The target is the chemotaxis protein CheW from Burkholderiales.

Target sequence: MTALTVIEHQALESAAPREVLTCRLGSEDYGIGILAVQEIRRFEAATRIANAPAHVLGVMNLRGVIVPIVDLRHLLGLPAENGTNTVTVVVNLGQRTVGLVVDAVSDVVALAAEDIRPRPALGPQGGPDFIVGLAQLGNDDTQRLLQLVDLGALLQGL

Starting minibinder sequence: NRALREVERMHRRAPGTSLELNIARENLLLARALYERAERSGGGAARWMRSQAAFFVREARRLIEENQ

The two are predicted to dock like this:
């Protein structure tokens, strides 16, 4: 196995995920492609960086790698209050590793192409430019919407 | 799949009592999805997916053992 093969798979998953880890941010559900998920950790205070943007909480040393920790709640303009379910999802897209703080993780689901809808022109408040699309789960009585995260776009905008 | 049933059993006995058990459950779900995808993949990608899935299984087992 080569690093190039891994990088290619992670990049493809970030743009058009087939299986996603579902995360809660505020009252909404988001999907992160599973090939990019490196680790899930309980939330821990990060070492702050002077003059960092508000959504950058700081860095953590994860097994010798310095990893920036980004609060997606701040990035989306949501309340950033830590609770008993707050976790940091460590994601890796080849040459970049970032910890993403979310309110909870809940499930891993497979997406069929027909369940994915284009991104609406008016995205959710807080920066829809990294939302690649929406996935509709369930049936007419129990439908849920997932906002699918384009991790490449998210990390590029940081 | 036996480890996933074990974690779900522990969750039923004490639902929502430990973030670590929820993280263990998520690790096992990630591992299952990666193994299933590896079966439909070939070569280096499949090997990578199985290696990553094995990591998630080890992490889940560690979390379960620390919270028994």
């Amino acid at each position: 196995m080569t690093a190039l093969t891994v990088i290619e798979h992670q990049a493809l998953e970030s743009a058009a995920p087939r299986e996603v880890l579902t995360c809660r941010l505020g009252s909404e559900d988001y999907g992160i492609g599973i090939l990019a998920v490196q680790e899930i950790r309980r939330f821990e205070a990060a070492t702050r960086i002077a003059n960092a943007p508000a959504h950058v909480l700081g860095v953590m040393n994860l097994r010798g790698v310095i990893v920036p920790i980004v609060d997606l709640r701040h990035l989306l303009g949501l309340p950033a209050e830590n609770g008993t379910n707050t976790v940091t999802v460590v994601v890796n897209l080849g040459q970049r590793t970032v910890g993403l703080v979310v309110d909870a993780v809940s499930d891993v689901v497979a997406l069929a192409a027909e369940d994915i809808r284009p991104r609406p022109a008016l995205g959710p408040q807080g920066g829809p430019d990294f939302i690649v699309g929406l996935a509709q789960l369930g049936n007419d009585d129990t439908q849920r919407l997932l906002q699918l995260v384009d991790l490449g776009a998210l990390l590029q905008g940081l | 799949n036996r480890a996933l049933r074990e974690v779900e059993r522990m969750h039923r006995r004490a639902p929502g009592t430990s973030l670590e058990l929820n993280i263990a459950r998520e690790n096992l779900l990630l591992a299952r999805a990666l193994y299933e995808r590896a079966e439909r993949s070939g070569g280096g990608a499949a090997r990578w997916m199985r290696s990553q899935a094995a990591f998630f299984v080890r992490e889940a087992r560690r979390l379960i053992e620390e919270n028994q």

All structures here are computed rather than measured, so every effect on binding is a prediction.

Problem: Should we worry that L30M, in the binder's second helix, together with W48V, in its third, might wreck binding?

Solution: No, predicted binding is about the same. Leu30 rests on the target's Ile34 and Val108, and the longer methionine also reaches Leu21 and Val37. Meanwhile, the small valine gives up the contacts Trp48 makes with the target's Met1, Val6 and Leu35. A gain may offset a loss, or neither may matter much. The starting sequence remains the working design.

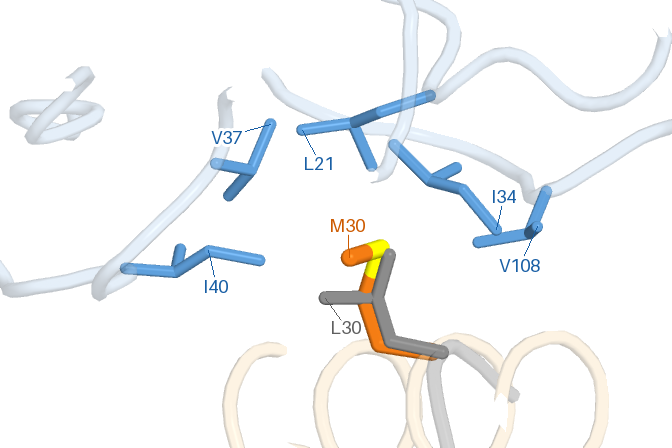
L30M is shown near the target's Leu21, Ile34, Val37 and Val108, with the old side chain gray, the new one orange and target residues blue. Dashes in these pictures mark polar contacts in a single prediction; the text goes by what most predictions agree on, which may be fewer bonds.

Problem: Do L19M and L29M, both in the second helix, send binding up, down or leave it flat?

Solution: Flat, by prediction. Leu19 lies against the target's Arg42, Asn85 and Val87, and methionine trades Arg42 for Thr84. Met29 keeps the leucine's contact with target Val108 and adds Asp107. Both replacements preserve a nonpolar side chain of similar size, which may be why little changes. Neither is kept.

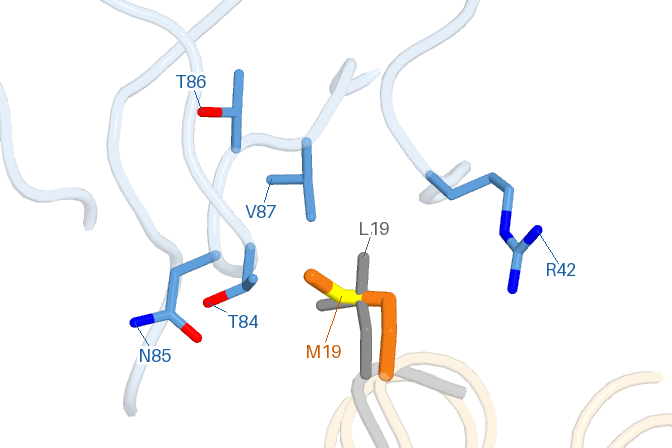
L19M is shown beside the target's Arg42, Thr84, Asn85 and Val87.

Problem: If the A45D variant were built, would it beat the working design at binding the target?

Solution: Probably not; the two are predicted to be even. Ala45, in the third helix, touches the target's His9, whereas aspartate finds no lasting partner. That small contact appears dispensable, and the alanine stays.

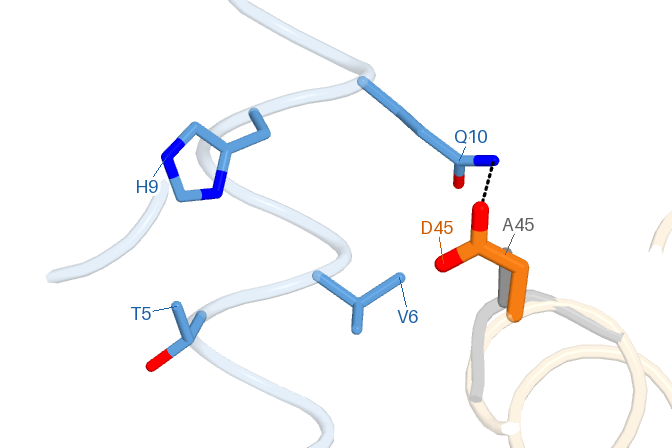
A45D is shown near the target's Val6, His9 and Gln10.

Problem: What does R47E, in the third helix, do to binding?

Solution: Nothing notable; predicted binding holds steady. Neither arginine nor glutamate is in sustained contact with the target, so the reversed charge presumably has little to act on. This round leaves the working design unchanged.

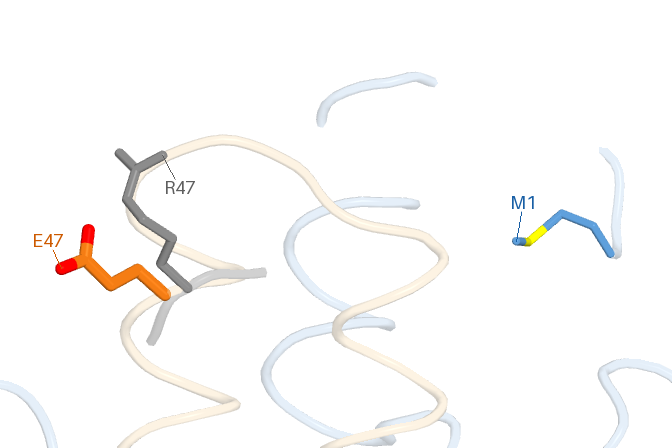
R47E is shown with the target's Met1.

Problem: Is binding lower or higher after N22H and E26I in the second helix?

Solution: Higher, in the prediction. Asn22 only grazes the target's Val105, while histidine forms a hydrogen bond to its backbone. Glu26 lies along the target strand from Val105 to Asp107, bonding to the backbone of Ser106 and Asp107. Isoleucine gives up those bonds and sits against Ile40 and Asp107, and the binder's Arg25 also loses its bond to Ser106.

A plausible reading is that a nonpolar side chain suits target Ile40 better than a carboxylate does, while histidine supplies a new link to the strand. The round cannot divide the credit between them. Both replacements enter the working design.

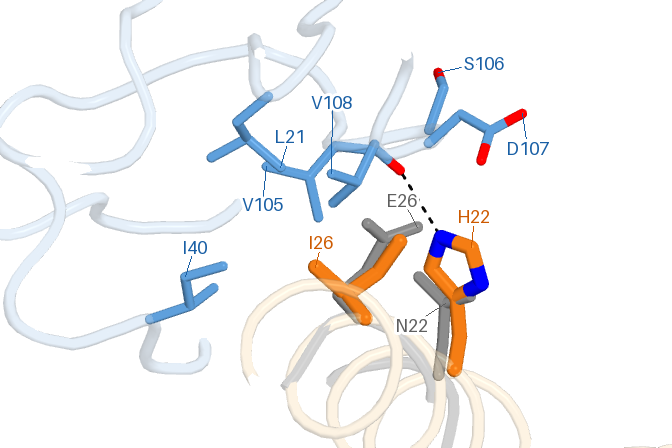
E26I and N22H are shown with the target's Ile40, Val105, Ser106 and Asp107.

Problem: Is the L29Y variant likely to gain or lose affinity?

Solution: Likely neither; predicted affinity holds. Tyrosine leans on the target's Val108 just as leucine does, and its larger ring finds no further partner. Elsewhere, the binder's Met49 loses touch with target Leu35 at no evident cost. Leu29 is retained.

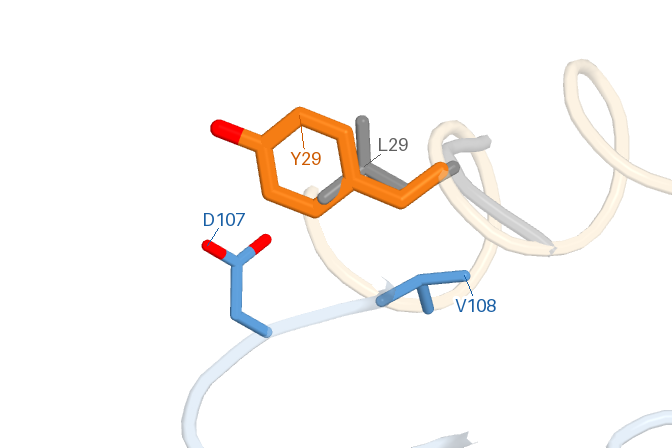
L29Y is shown beside the target's Asp107 and Val108.

Problem: Is there reason to fear that R25I, in the second helix, will damage binding?

Solution: No, it seems to leave predicted binding alone. In the working design Arg25 merely brushes the target's Ser106 and Asp107, and isoleucine makes no consistent contact. There is apparently little to lose here, and the replacement is not adopted.

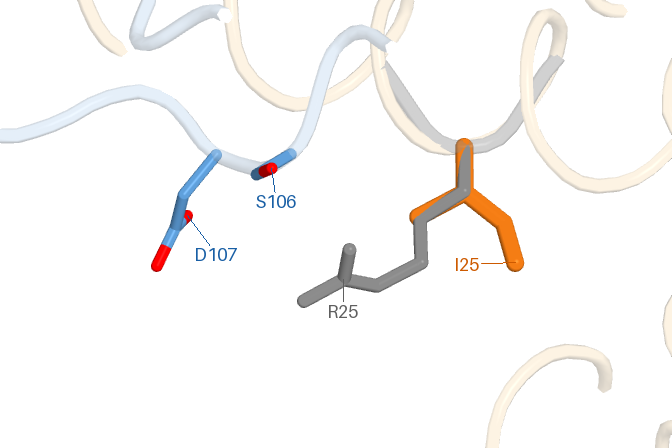
R25I is shown near the target's Ser106 and Asp107.

Problem: Up, down or flat: how do L34D, in the second helix, and F56M, in the third, affect binding?

Solution: Down, and the predicted drop is large. The binder's Leu34 presses against the target's Ile34, a contact that aspartate loses. Phe56 covers target Val37 and Gln38, whereas methionine moves to Glu39. The whole binder shifts: its Leu30 leaves target Val108, and its Arg37 and Arg40 lose their salt bridges to Glu19. New contacts, including a hydrogen bond from binder Asn27 to the backbone of target Ile40, do not compensate.

A short, charged side chain is a poor partner for isoleucine, which makes L34D the likelier cause, although neither replacement is tested alone. Both are discarded.

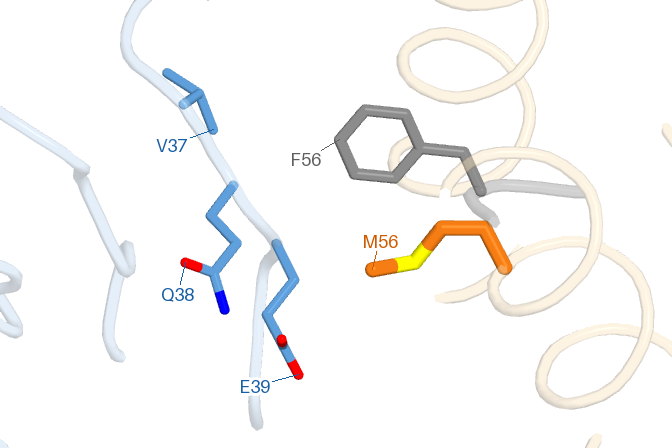
F56M is shown with the target's Val37, Gln38 and Glu39.

Problem: Would a variant carrying E20D, in the second helix, bind better than the working design?

Solution: Probably not; they come out level in the prediction. Glu20 forms a salt bridge with the target's Arg42, and the shorter aspartate preserves it while also nestling against that arginine. Either acid seems able to reach, and Glu20 stays.

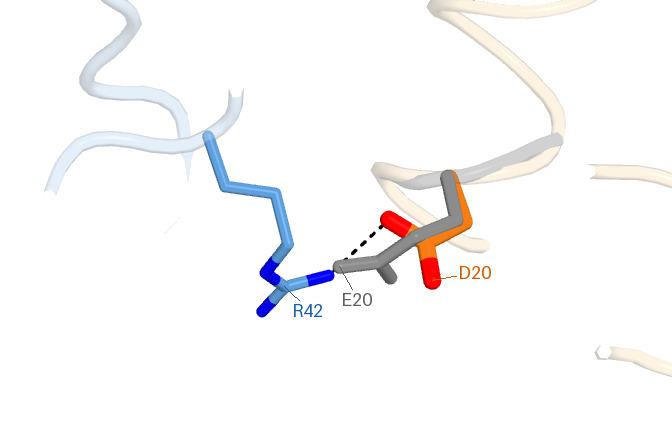
E20D is shown facing the target's Arg42.

Problem: What effect do L19I and R25K have on binding?

Solution: Very little is predicted. Ile19 meets the same target residues as leucine, namely Arg42, Asn85 and Val87, and the binder's Ile23 now reaches Arg42 too. Lys25 loses the arginine's faint contact with target Ser106 and Asp107. Both replacements conserve the side chain's character, which fits the outcome, and neither is carried forward.

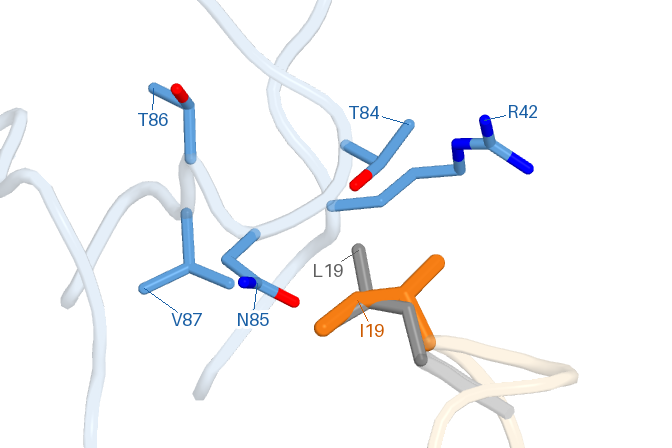
L19I is shown against the target's Arg42, Asn85 and Val87.

Problem: Does binding end up lower or higher after R40Y, in the second helix?

Solution: Neither; it is predicted to be essentially the same. The binder's Arg40 makes a salt bridge with target Glu19 but also lies near the positively charged Arg18. Tyrosine engages neither, so attraction and repulsion disappear together and may roughly cancel. The arginine remains.

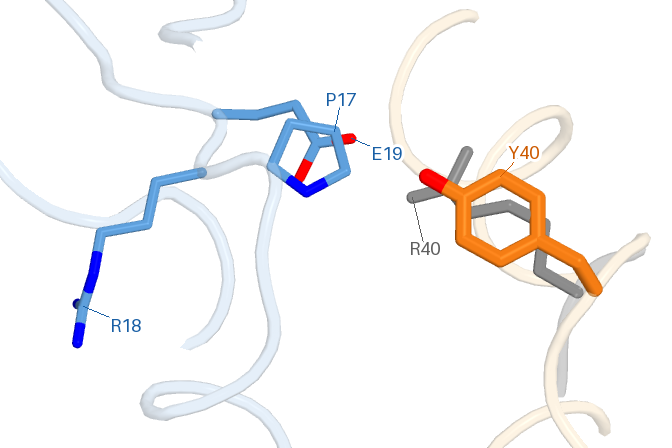
R40Y is shown near the target's Arg18 and Glu19.

Problem: Should M49L, in the third helix, be expected to raise or lower affinity?

Solution: Neither; affinity is expected to hold. Met49 touches the target's Leu35, and leucine turns to Leu12 instead, exchanging one nonpolar partner for another. The binder's Arg37 gains a hydrogen bond to the backbone of target Leu12, while its Gln52 loses one to Gln38. These trades appear to balance, and Met49 is kept.

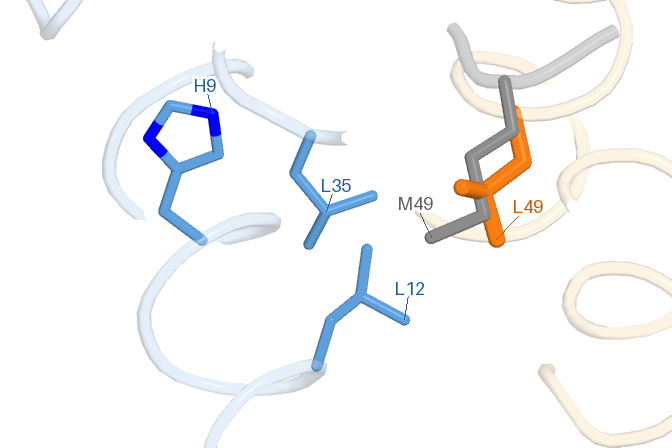
M49L is shown with the target's His9, Leu12 and Leu35.

Problem: Should we be concerned that I26S and M49Q might spoil binding?

Solution: Yes, binding is predicted to worsen. Ile26 fits against the target's Ile40 and Asp107, but the small, polar serine only skims Ile40 and Val105. Gln49 likewise retains just a trace of the methionine's contact with target Leu35. The binder's Arg25 regains its bond to the backbone of Ser106, without rescuing the result.

Since Met49 has parted from Leu35 harmlessly in earlier rounds, lost bulk at position 26 is the more probable explanation, though the pairing prevents certainty. The working design keeps Ile26 and Met49.

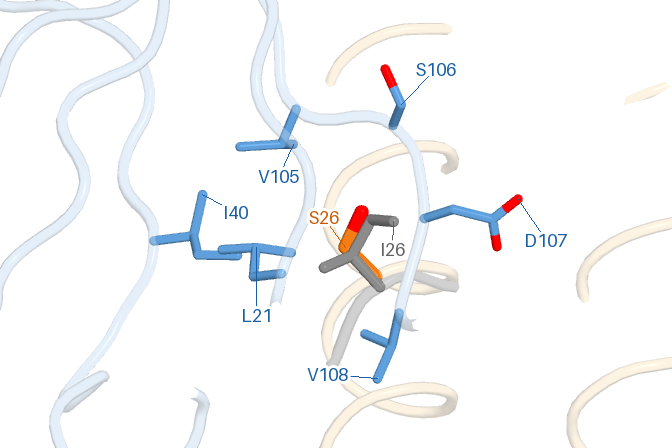
I26S is shown near the target's Ile40, Val105 and Asp107.

Problem: Does F56Y move binding up or down, or is it flat?

Solution: Flat, as modelled. Phe56 lies on the target's Val37 and Gln38. Tyrosine stays on Gln38 and forms a hydrogen bond to the backbone of Val37. Such a bond may do little more than replace bonds to water, which could explain the lack of benefit. The replacement is set aside.

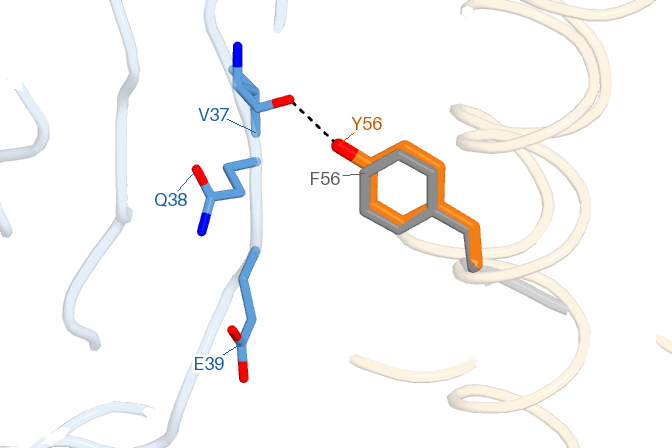
F56Y is shown beside the target's Val37, Gln38 and Glu39.

Problem: Would a binder built with R40Q and the third-helix replacement F55I outperform the working design?

Solution: Probably not; a tie is predicted. Gln40 loses the salt bridge to target Glu19 but also removes the like charge beside Arg18, echoing the tyrosine result. Phe55 has only a glancing contact with target Gln38, and isoleucine has no steady one. The binder's Ile23 also slips off Val87 and its Gln52 loses the bond to Gln38, with no clear penalty. The working design stands.

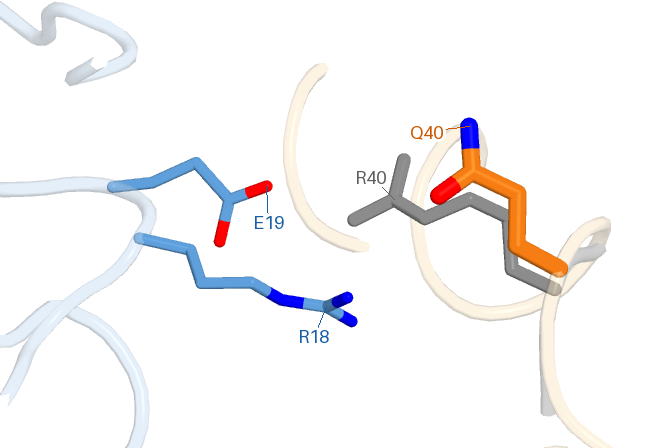
R40Q is shown with the target's Arg18 and Glu19.

Problem: What do L29Q and L30I do to binding?

Solution: Predicted binding holds steady. Gln29 keeps the leucine's contact with target Val108 and adds a hydrogen bond to its backbone, so position 29 can accept a polar residue. Ile30 stays on target Ile34 but lets go of Val108. The new bond may make up for the lost packing, and both leucines are retained.

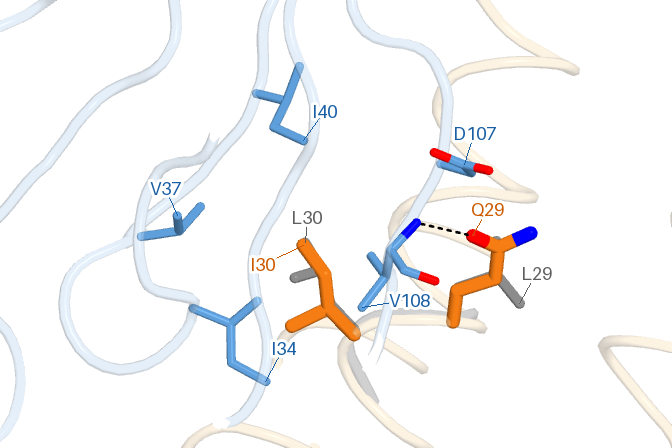
L30I and L29Q are shown near the target's Ile34, Val37 and Val108.

Problem: After F56L, is binding higher or lower?

Solution: Neither; the prediction is about the same. Leucine loses the ring's contact with target Val37 and scarcely reaches Gln38. Nearby, the binder's Gln52 bonds to the backbone of Val37 and its Phe55 settles against Glu39, perhaps compensating. A ring at position 56 therefore looks optional, which adds to the suspicion that L34D drove the earlier large drop. Phe56 stays.

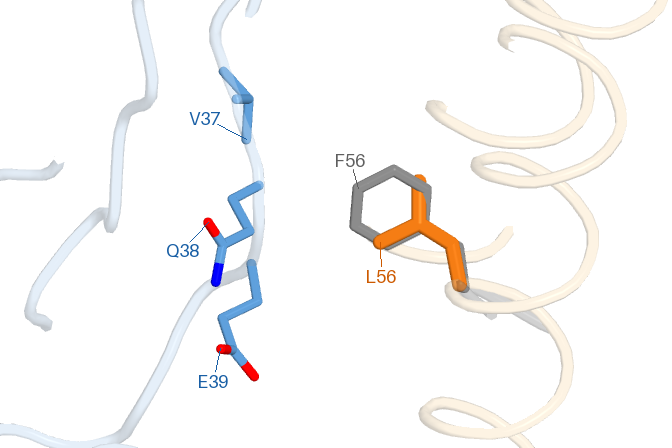
F56L is shown with the target's Val37, Gln38 and Glu39.

Problem: Is H11F, in the first helix, likely to bring a gain or a loss of affinity?

Solution: A gain is predicted. Neither histidine nor phenylalanine has any lasting contact with the target. The binder's Phe55 picks up target Glu39, but that also happens in rounds with no improvement, so the contacts do not explain the result. Phenylalanine might stabilize the binder's own fold, though this is conjecture. H11F joins the working design.

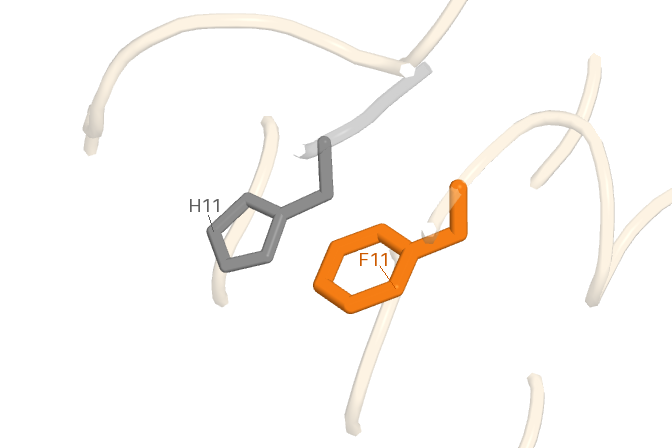
H11F is shown with the old binder laid onto the new pose, and no target residue is close enough to be drawn.

The best design overall carries H11F, N22H and E26I. It is predicted to bind far better than the starting design, and its interface is modelled with confidence.

Final sequence: NRALREVERMFRRAPGTSLELHIARINLLLARALYERAERSGGGAARWMRSQAAFFVREARRLIEENQ

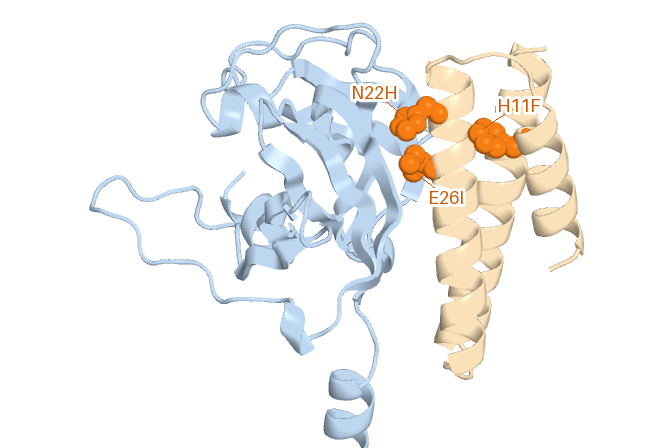
The final complex is shown with the target pale blue, the binder pale orange and the side chains that differ from the start as orange spheres.

Against CheW, the predictions favor a second helix that lays nonpolar side chains across the target's Ile34, Ile40, Val87 and Val108. Binder Ile26 and Leu34 look the most sensitive, with Ile23 and Leu30 filling out that surface, although the evidence for both sensitive positions comes from paired replacements. Position 19 accepts leucine, isoleucine or methionine. On the polar side, the favored design has His22 bonding to the backbone of target Val105, an acid at position 20 facing Arg42, and Arg37 paired with Glu19. Away from the interface, phenylalanine is preferred to histidine at position 11.

Binder positions 25, 29, 40, 45, 47 and 55 tolerate the replacements tried, and position 56 takes phenylalanine, tyrosine or leucine, so an added contact at these sites is no promise of tighter predicted binding. The changes to avoid are a charge at position 34 and a small polar residue at position 26, each of which accompanies a predicted loss.